# Reading a nanobody interface on a Knr4/Smi1-like protein

The target, a Knr4/Smi1-like domain-containing protein from Paenibacillus: MEVTNVHIAALEKALNVKFPSKYSEEMEYISKKISSGNKLVLNNGEDSISIKRVLDMDCEKEESIFQVYTEFRDLMKDGSIPIVNAGYDDYICLYFIDRKLPPKVILWCYERSFESIDYAIFPLAETFEEFIDRIEQVDV

The starting nanobody, numbered sequentially along its chain: QVQLQESGGGLVQAGGSLRLSCVASGRIDDSNTMVWFRQAPGKERKFVAAITARGTGYAESVKGRFTISRDNAKNTVHLQMNSLKPEDTAVYYCHSRNRELGKSYWGKGTQVTVSS

Backbone model:
């Protein structure tokens, strides 16, 4: 039995969402790349968004998906599940317009949320697969 | 570690005013986002007001009635609450987030009760 599947199942129950089918496989790969010293970005044309840290799937870990969600829930658009820290207090989120359908991917900016929730949101990708396909390693 | 201590809560009649204070044990400045949240019994915690390096922000339910301010010389953040309503009854929490450290700190809360 895989430990990653247990954590995803617990998250799905706690958050009432279904994560993309290859979520843990893809995010564990990205997390290992970062821990090995690689700098990753989301390619967004001339702009890029840092992939600083993958949020842990284990709800008991500090700064995990569940802990970041519960801390900032009131300042996020309904259906937003944070998955990546993009530097400072900016988070890449899965965005579930319909919790029974696959999510989009957005950027959520904590400091902008105090003006309005909509001001804090930037669309990034229409699917999780598109998001993954656009992640690049940056030469240092 | 930063410790936050709220004060200024109490019982007030509807239409009245209260001024909450939050004193930090360490120095707070513009790199710290200071936030007031509130939580009514049996309800989820809700954002009230924030002050950042960029400015201030308010929940729609308190705009025009509440004002957040900071006094960096005294390591203090204030929430002036005017035209209070019974629905403002809650425990009010001070929250500090330092963007460079990525750490959050919570106060213990102060009770505000608005009677009709």
């Amino acid at each position: 039995m895989e430990v990653t599947n247990v954590h995803i199942a617990a998250l799905e129950k706690a958050l009432n969402v279904k994560f993309p089918s290859k979520y843990s496989e893809e995010m564990e790969y990205i997390s290992k790349k970062i821990s090995s010293g690689n700098k990753l970005v989301l390619n967004n044309g001339e702009d890029s968004i840092s992939i600083k840290r993958v949020l842990d799937m284990d709800c008991e870990k500090e700064e995990s998906i569940f802990q970041v969600y519960t801390e900032f829930r009131d300042l996020m658009k309904d259906g937003s599940i944070p998955i990546v820290n993009a530097g400072y207090d900016d988070y890449i989120c899965l965005y579930f317009i319909d919790r029974k359908l696959p999510p989009k991917v957005i950027l959520w900016c904590y400091e902008r949320s105090f003006e309005s929730i909509d001001y804090a949101i930037f669309p990034l990708a229409e699917t999780f697969e598109e998001f993954i396909d656009r992640i690049e390693q940056v030469d240092v | 570690q930063v410790q936050l201590q709220e004060s200024g809560g109490g019982l007030v009649q509807a239409g009245g005013s209260l001024r909450l204070s939050c004193v930090a044990s360490g120095r707070i400045d513009d790199s710290n986002t200071m936030v007031w949240f509130r939580q009514a019994p049996g309800k989820e915690r809700k954002f009230v007001a924030a002050i950042t390096a960029r400015g201030t922000g308010y929940a729609e339910s308190v705009k025009g009635r509440f004002t957040i301010s900071r006094d960096n010389a005294k390591n203090t953040v204030h929430l002036q609450m005017n035209s209070l309503k019974p629905e403002d009854t809650a425990v009010y929490y001070c929250h500090s987030r330092n963007r460079e450290l990525g750490k959050s700190y919570w106060g213990k809360g102060t009770q505000v009760t608005v009677s009709s």

The target's site combines helical residues, including E71, D74, L75, Y110, E111 and F114, with loops carrying E63, Y88 and D89. The binder's CDR1 and CDR2 gather around F114, its framework meets the stretch from T70 to L75, and CDR3 reaches several acidic and aromatic side chains.

All structures and changes in binding here are predicted, not measured. Every edit is in the binder, and each mutant is compared with the parent, the best design so far.

## 1. Positions 95 and 104

Binder H95 and S104, in CDR3, both hydrogen-bond to target E71. What follows from H to W at position 95 and S to T at position 104?

Prediction: Computed binding goes down. W95 only grazes the target, T104 merely packs against E71, and both hydrogen bonds vanish, along with several framework contacts. The carboxylate probably needs well-placed donors more than bulk.

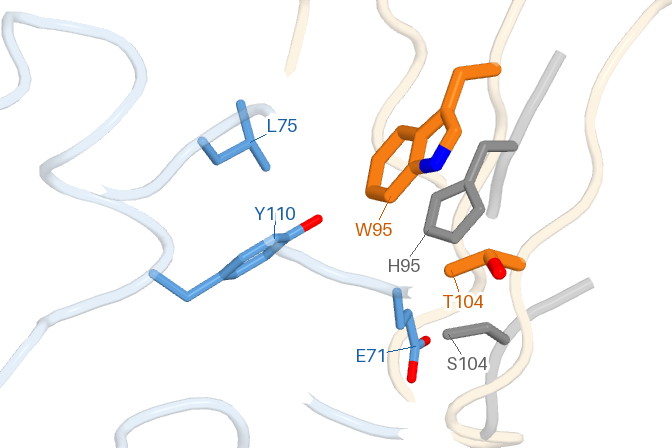
H to W at 95 and S to T at 104 beside target E71, L75 and Y110, with old side chains gray, new ones orange and the target blue. In every panel, a dashed line is a polar contact in that particular model; the text goes by what most predictions agree on, which may be fewer bonds.

## 2. Positions 52 and 99

In CDR2, T52 rests on target F114; in CDR3, R99 lies against Y88 and forms a salt bridge with E111. How do T to N at position 52 and R to K at position 99 fare?

Prediction: The mutant ranks far worse. K99 keeps arginine's contacts, but N52 and binder V35 lose their packing on F114. The more polar asparagine is the likelier culprit, though neither edit is isolated.

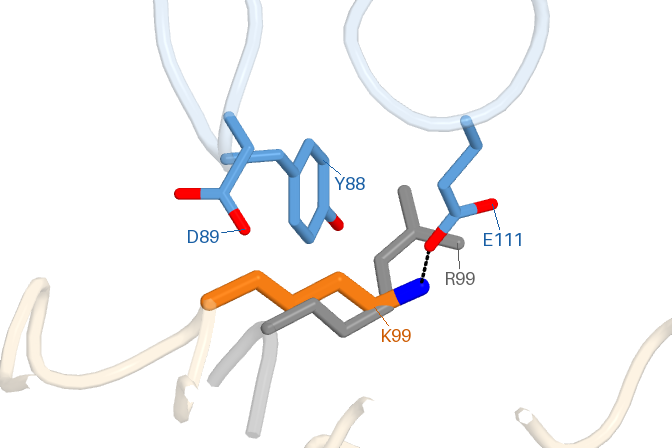
R to K at 99, with target Y88, D89 and E111.

## 3. Positions 57 and 95

G57 in CDR2 brushes target F114, while H95 bonds to E71. What about G to R at position 57 with H to A at position 95?

Prediction: Computed binding drops sharply, and no reliable pose emerges. Alanine cannot supply the hydrogen bond, and arginine may crowd F114; either could be responsible.

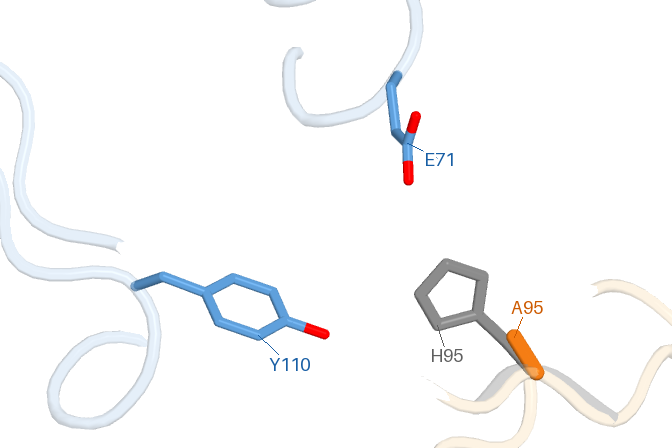
H to A at 95, overlaid on the parent's pose, with target E71 and Y110.

## 4. Position 103

K103 in CDR3 only skims target E62. Does K to R at position 103 matter?

Prediction: The ranking holds about level, and the parent stays. R103 finds no lasting partner, suggesting that this position is peripheral.

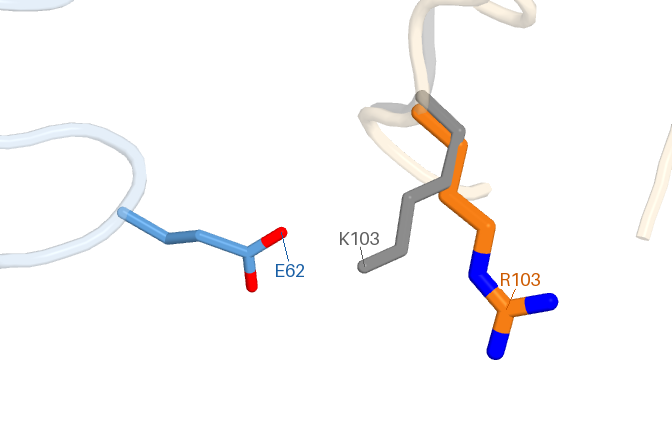
K to R at 103, with target E62.

## 5. Positions 33 and 58

T33 in CDR1 packs against target F114, which Y58 in CDR2 hardly reaches. What comes of T to I at position 33 and Y to G at position 58?

Prediction: Computed binding goes up, and both edits enter the parent. I33 spans target Y110, E111 and F114, while G58 remains marginal. Extra nonpolar surface between two aromatic rings plausibly outweighs a lost salt bridge from binder K46 to target D74, though removing the tyrosine could also contribute.

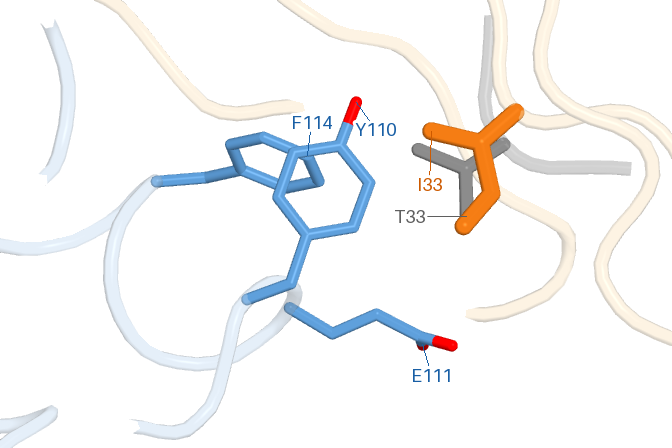
T to I at 33, with target Y110, E111 and F114.

## 6. Positions 35 and 99

V35 in CDR1 touches target F114, and R99 engages Y88 and E111. Where do V to D at position 35 and R to T at position 99 lead?

Prediction: This mutant ranks worse. D35 hydrogen-bonds to target Y110, and T99 lies on Y88 and D89 with a backbone bond to R53. Positions 33 and 35 both lose F114, so a charge may be disrupting that nonpolar cluster.

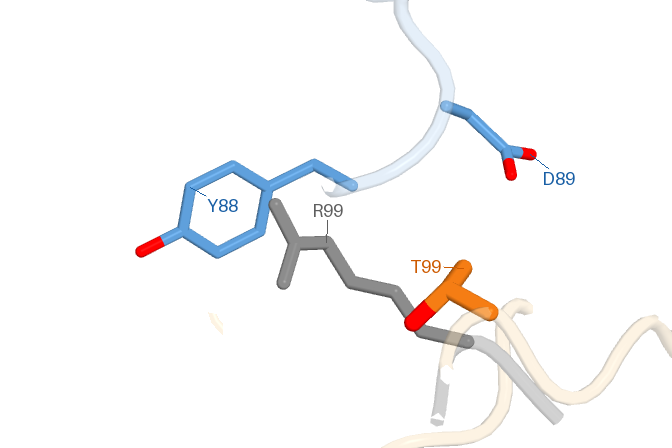
R to T at 99, with the parent overlaid on the new pose, beside target Y88 and D89.

## 7. Positions 97 and 102

In CDR3, R97 forms salt bridges with target E71 and D89 and packs against F72 and Y110; G102 grazes E63. What is the effect of R to K at position 97 and G to D at position 102?

Prediction: Computed binding falls, although D102 gains bonds to target R53 and N85. K97 keeps D89 and Y110 and bonds to Y91, but loses E71 and F72. Arginine's broad, flat tip may serve more partners than lysine can, though aspartate could share the blame.

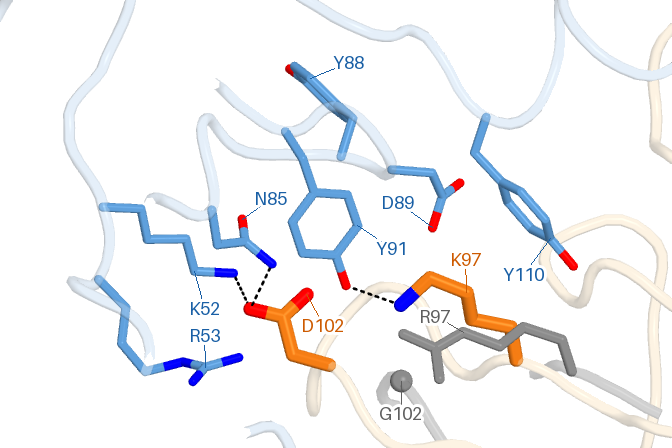
R to K at 97 and G to D at 102, with target residues including R53, N85, D89 and Y91.

## 8. Positions 35 and 57

V35 packs against target F114, and G57 sits at the ring's fringe. How does the interface take V to M at position 35 and G to E at position 57?

Prediction: The mutant ranks much worse. Both new residues touch F114, but E57 approaches the like charge of target E115, and binder H95 loses its bond to E71. Repulsion or crowding may be shifting the binder.

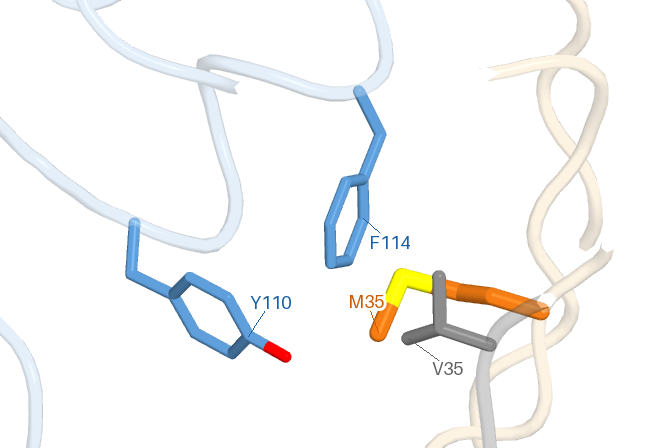
V to M at 35, with target Y110 and F114.

## 9. Position 102

G102 makes only glancing contact with target E63. What does G to R at position 102 do?

Prediction: Computed binding is essentially unchanged, so glycine stays. R102 forms a salt bridge with E63 but also nears the target's positive R53, and the two effects may cancel.

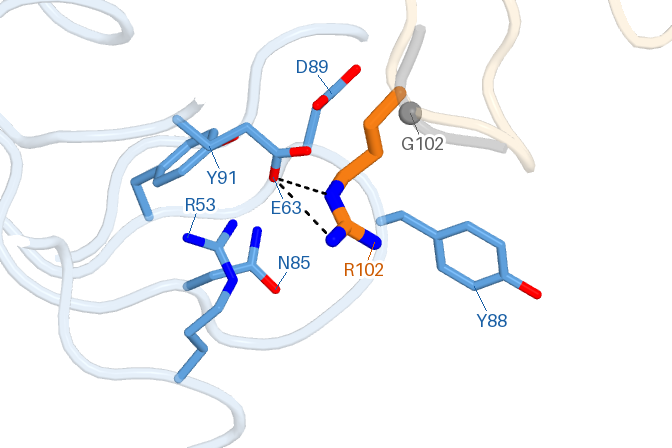
G to R at 102, with target residues including R53, E63 and Y88.

## 10. Positions 33 and 97

I33 covers target Y110, E111 and F114, and R97 links E71 with D89. What happens with I to L at position 33 and R to Q at position 97?

Prediction: It ranks far worse, with no dependable pose. Neutral glutamine cannot make salt bridges, which seems the larger loss, but leucine's different branching may also matter.

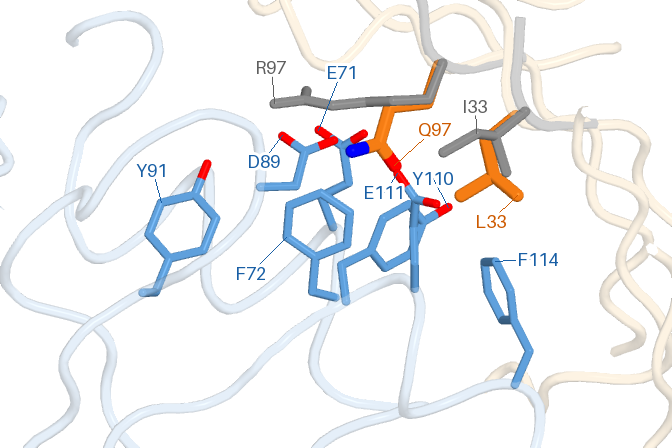
I to L at 33 and R to Q at 97, overlaid on the parent's pose, with target residues including E71, D89 and F114.

## 11. Positions 33 and 102

I33 sits against target Y110, E111 and F114, while G102 barely meets E63. How do I to Y at position 33 and G to L at position 102 compare?

Prediction: The ranking is about even, and the parent stands. Y33 keeps the same partners and L102 reaches target Y88, but binder R99 loses its bridge to E111. Gains and losses may balance.

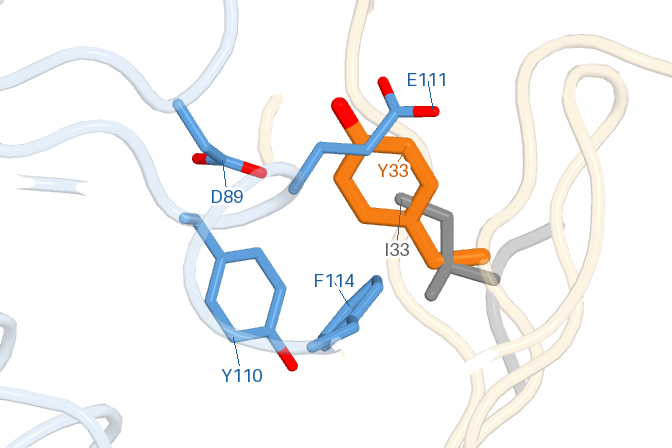
I to Y at 33, with target D89, Y110, E111 and F114.

## 12. Positions 33 and 99

I33 and R99 both touch target E111, with I33 also on Y110 and F114, and R99 on Y88. What results from I to R at position 33 and R to F at position 99?

Prediction: Computed binding goes down steeply. R33 bridges to target D89 and E111 but leaves F114, while F99 packs against Y88 and D89. Salt bridges may be poor compensation for that lost packing, or phenylalanine may fit awkwardly.

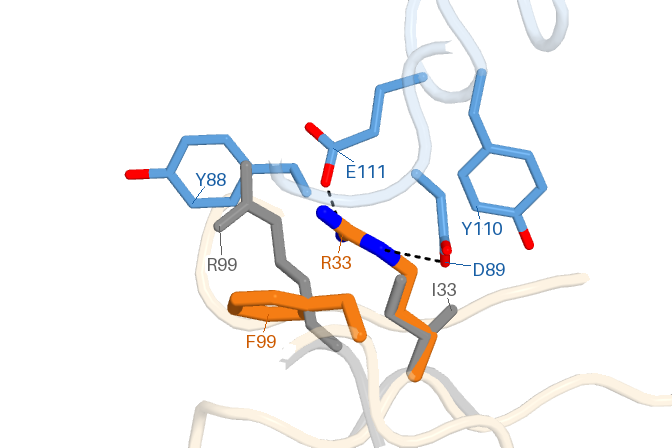
I to R at 33 and R to F at 99, with the parent overlaid on the new pose, beside target Y88, D89, Y110 and E111.

## 13. Position 102

G102 has just its faint contact with target E63. What about G to H at position 102?

Prediction: The mutant ranks better and becomes the parent. H102 packs against target E63 and Y88 and hydrogen-bonds to the Y88 backbone. A compact, largely neutral ring probably suits this spot by offering both packing and a hydrogen bond without repelling target R53.

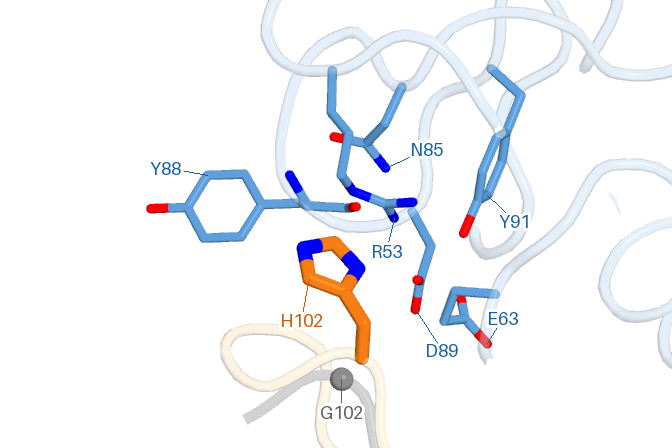
G to H at 102, with target residues including R53, E63, Y88 and D89.

## 14. Positions 31 and 33

S31 in CDR1 has no stable target contact, whereas I33 meets Y110, E111 and F114. What do S to F at position 31 and I to V at position 33 bring?

Prediction: Computed binding stays about where it was, and neither edit is kept. F31 finds no steady partner, and V33 retains all three, apparently preserving enough nonpolar surface.

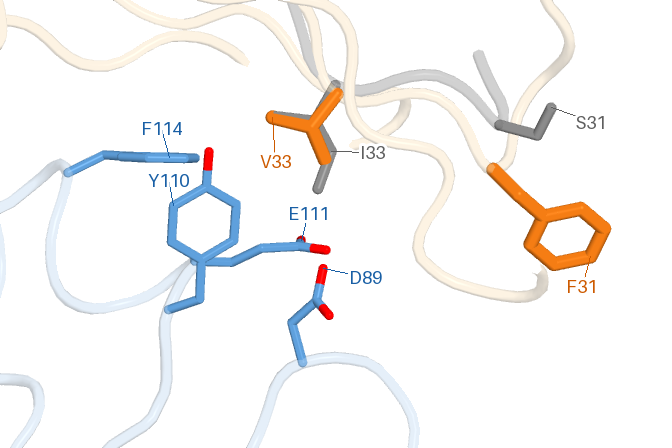
S to F at 31 and I to V at 33, with target D89, Y110, E111 and F114.

## 15. Position 31

S31 remains clear of the target. What does S to F at position 31 do alone?

Prediction: It ranks about the same, leaving the parent in place. The ring again makes no lasting contact, which suggests that valine in the previous mutant is also roughly neutral.

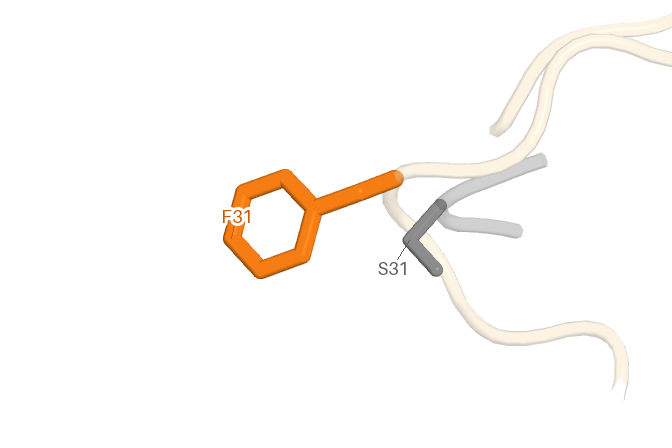
S to F at 31, with no target residue close enough to draw.

## 16. Positions 33 and 57

I33 packs against target Y110, E111 and F114, and G57 skims F114. How do I to F at position 33 and G to K at position 57 fare?

Prediction: Computed binding falls a long way, and the pose is uncertain. Since a mutant with tyrosine at 33 holds level, suspicion falls on K57, which may lack room.

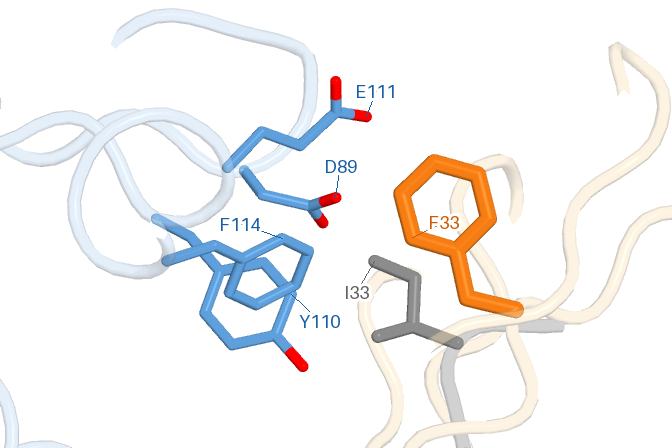
I to F at 33, with target D89, Y110, E111 and F114.

## 17. Positions 31 and 99

S31 lacks a steady partner, and R99 contacts target Y88 and E111. What follows from S to F at position 31 and R to I at position 99?

Prediction: Computed binding goes up, and both edits are kept. I99 packs against target Y88, D89 and Y110, and F31 now reaches Y88. Because F31 alone changes little, isoleucine probably makes the difference, perhaps by letting the two share a nonpolar patch.

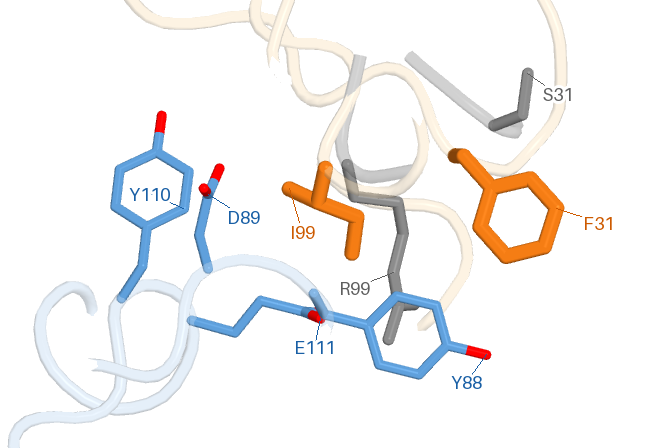
S to F at 31 and R to I at 99, with target Y88, D89, Y110 and E111.

## What this target wants from a binder

Mutant 17 is the best design, ranking far better than the start with a confidently predicted interface. It carries F31, I33, G58, I99 and H102: QVQLQESGGGLVQAGGSLRLSCVASGRIDDFNIMVWFRQAPGKERKFVAAITARGTGGAESVKGRFTISRDNAKNTVHLQMNSLKPEDTAVYYCHSRNIELHKSYWGKGTQVTVSS

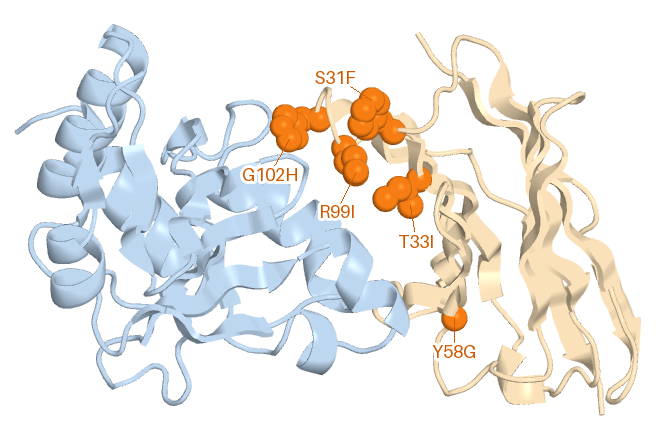
The final complex, with the target pale blue, the binder pale orange and changed side chains as orange spheres.

The predictions favor nonpolar cover for the target's aromatic rings. Binder I33, F47, A50 and T52 surround F114, with valine also tolerated at 33, while I99 and F31 cover Y88.

They also favor well-placed polar partners. Binder H95 and S104 hydrogen-bond to target E71, and R97 finishes with salt bridges to E63 and D89. H102 packs against E63 and Y88, its hydrogen bond now going to D89. In the framework, E44 pairs with target R73, and R45 bonds to the backbone of T70 and E71.

The changes to avoid, with the caution that each comes paired with another edit, are replacing H95, R97, V35 or T52, putting arginine at 33, and giving G57 a charged side chain. Although the site is acidic, an added salt bridge does not by itself ensure better predicted binding.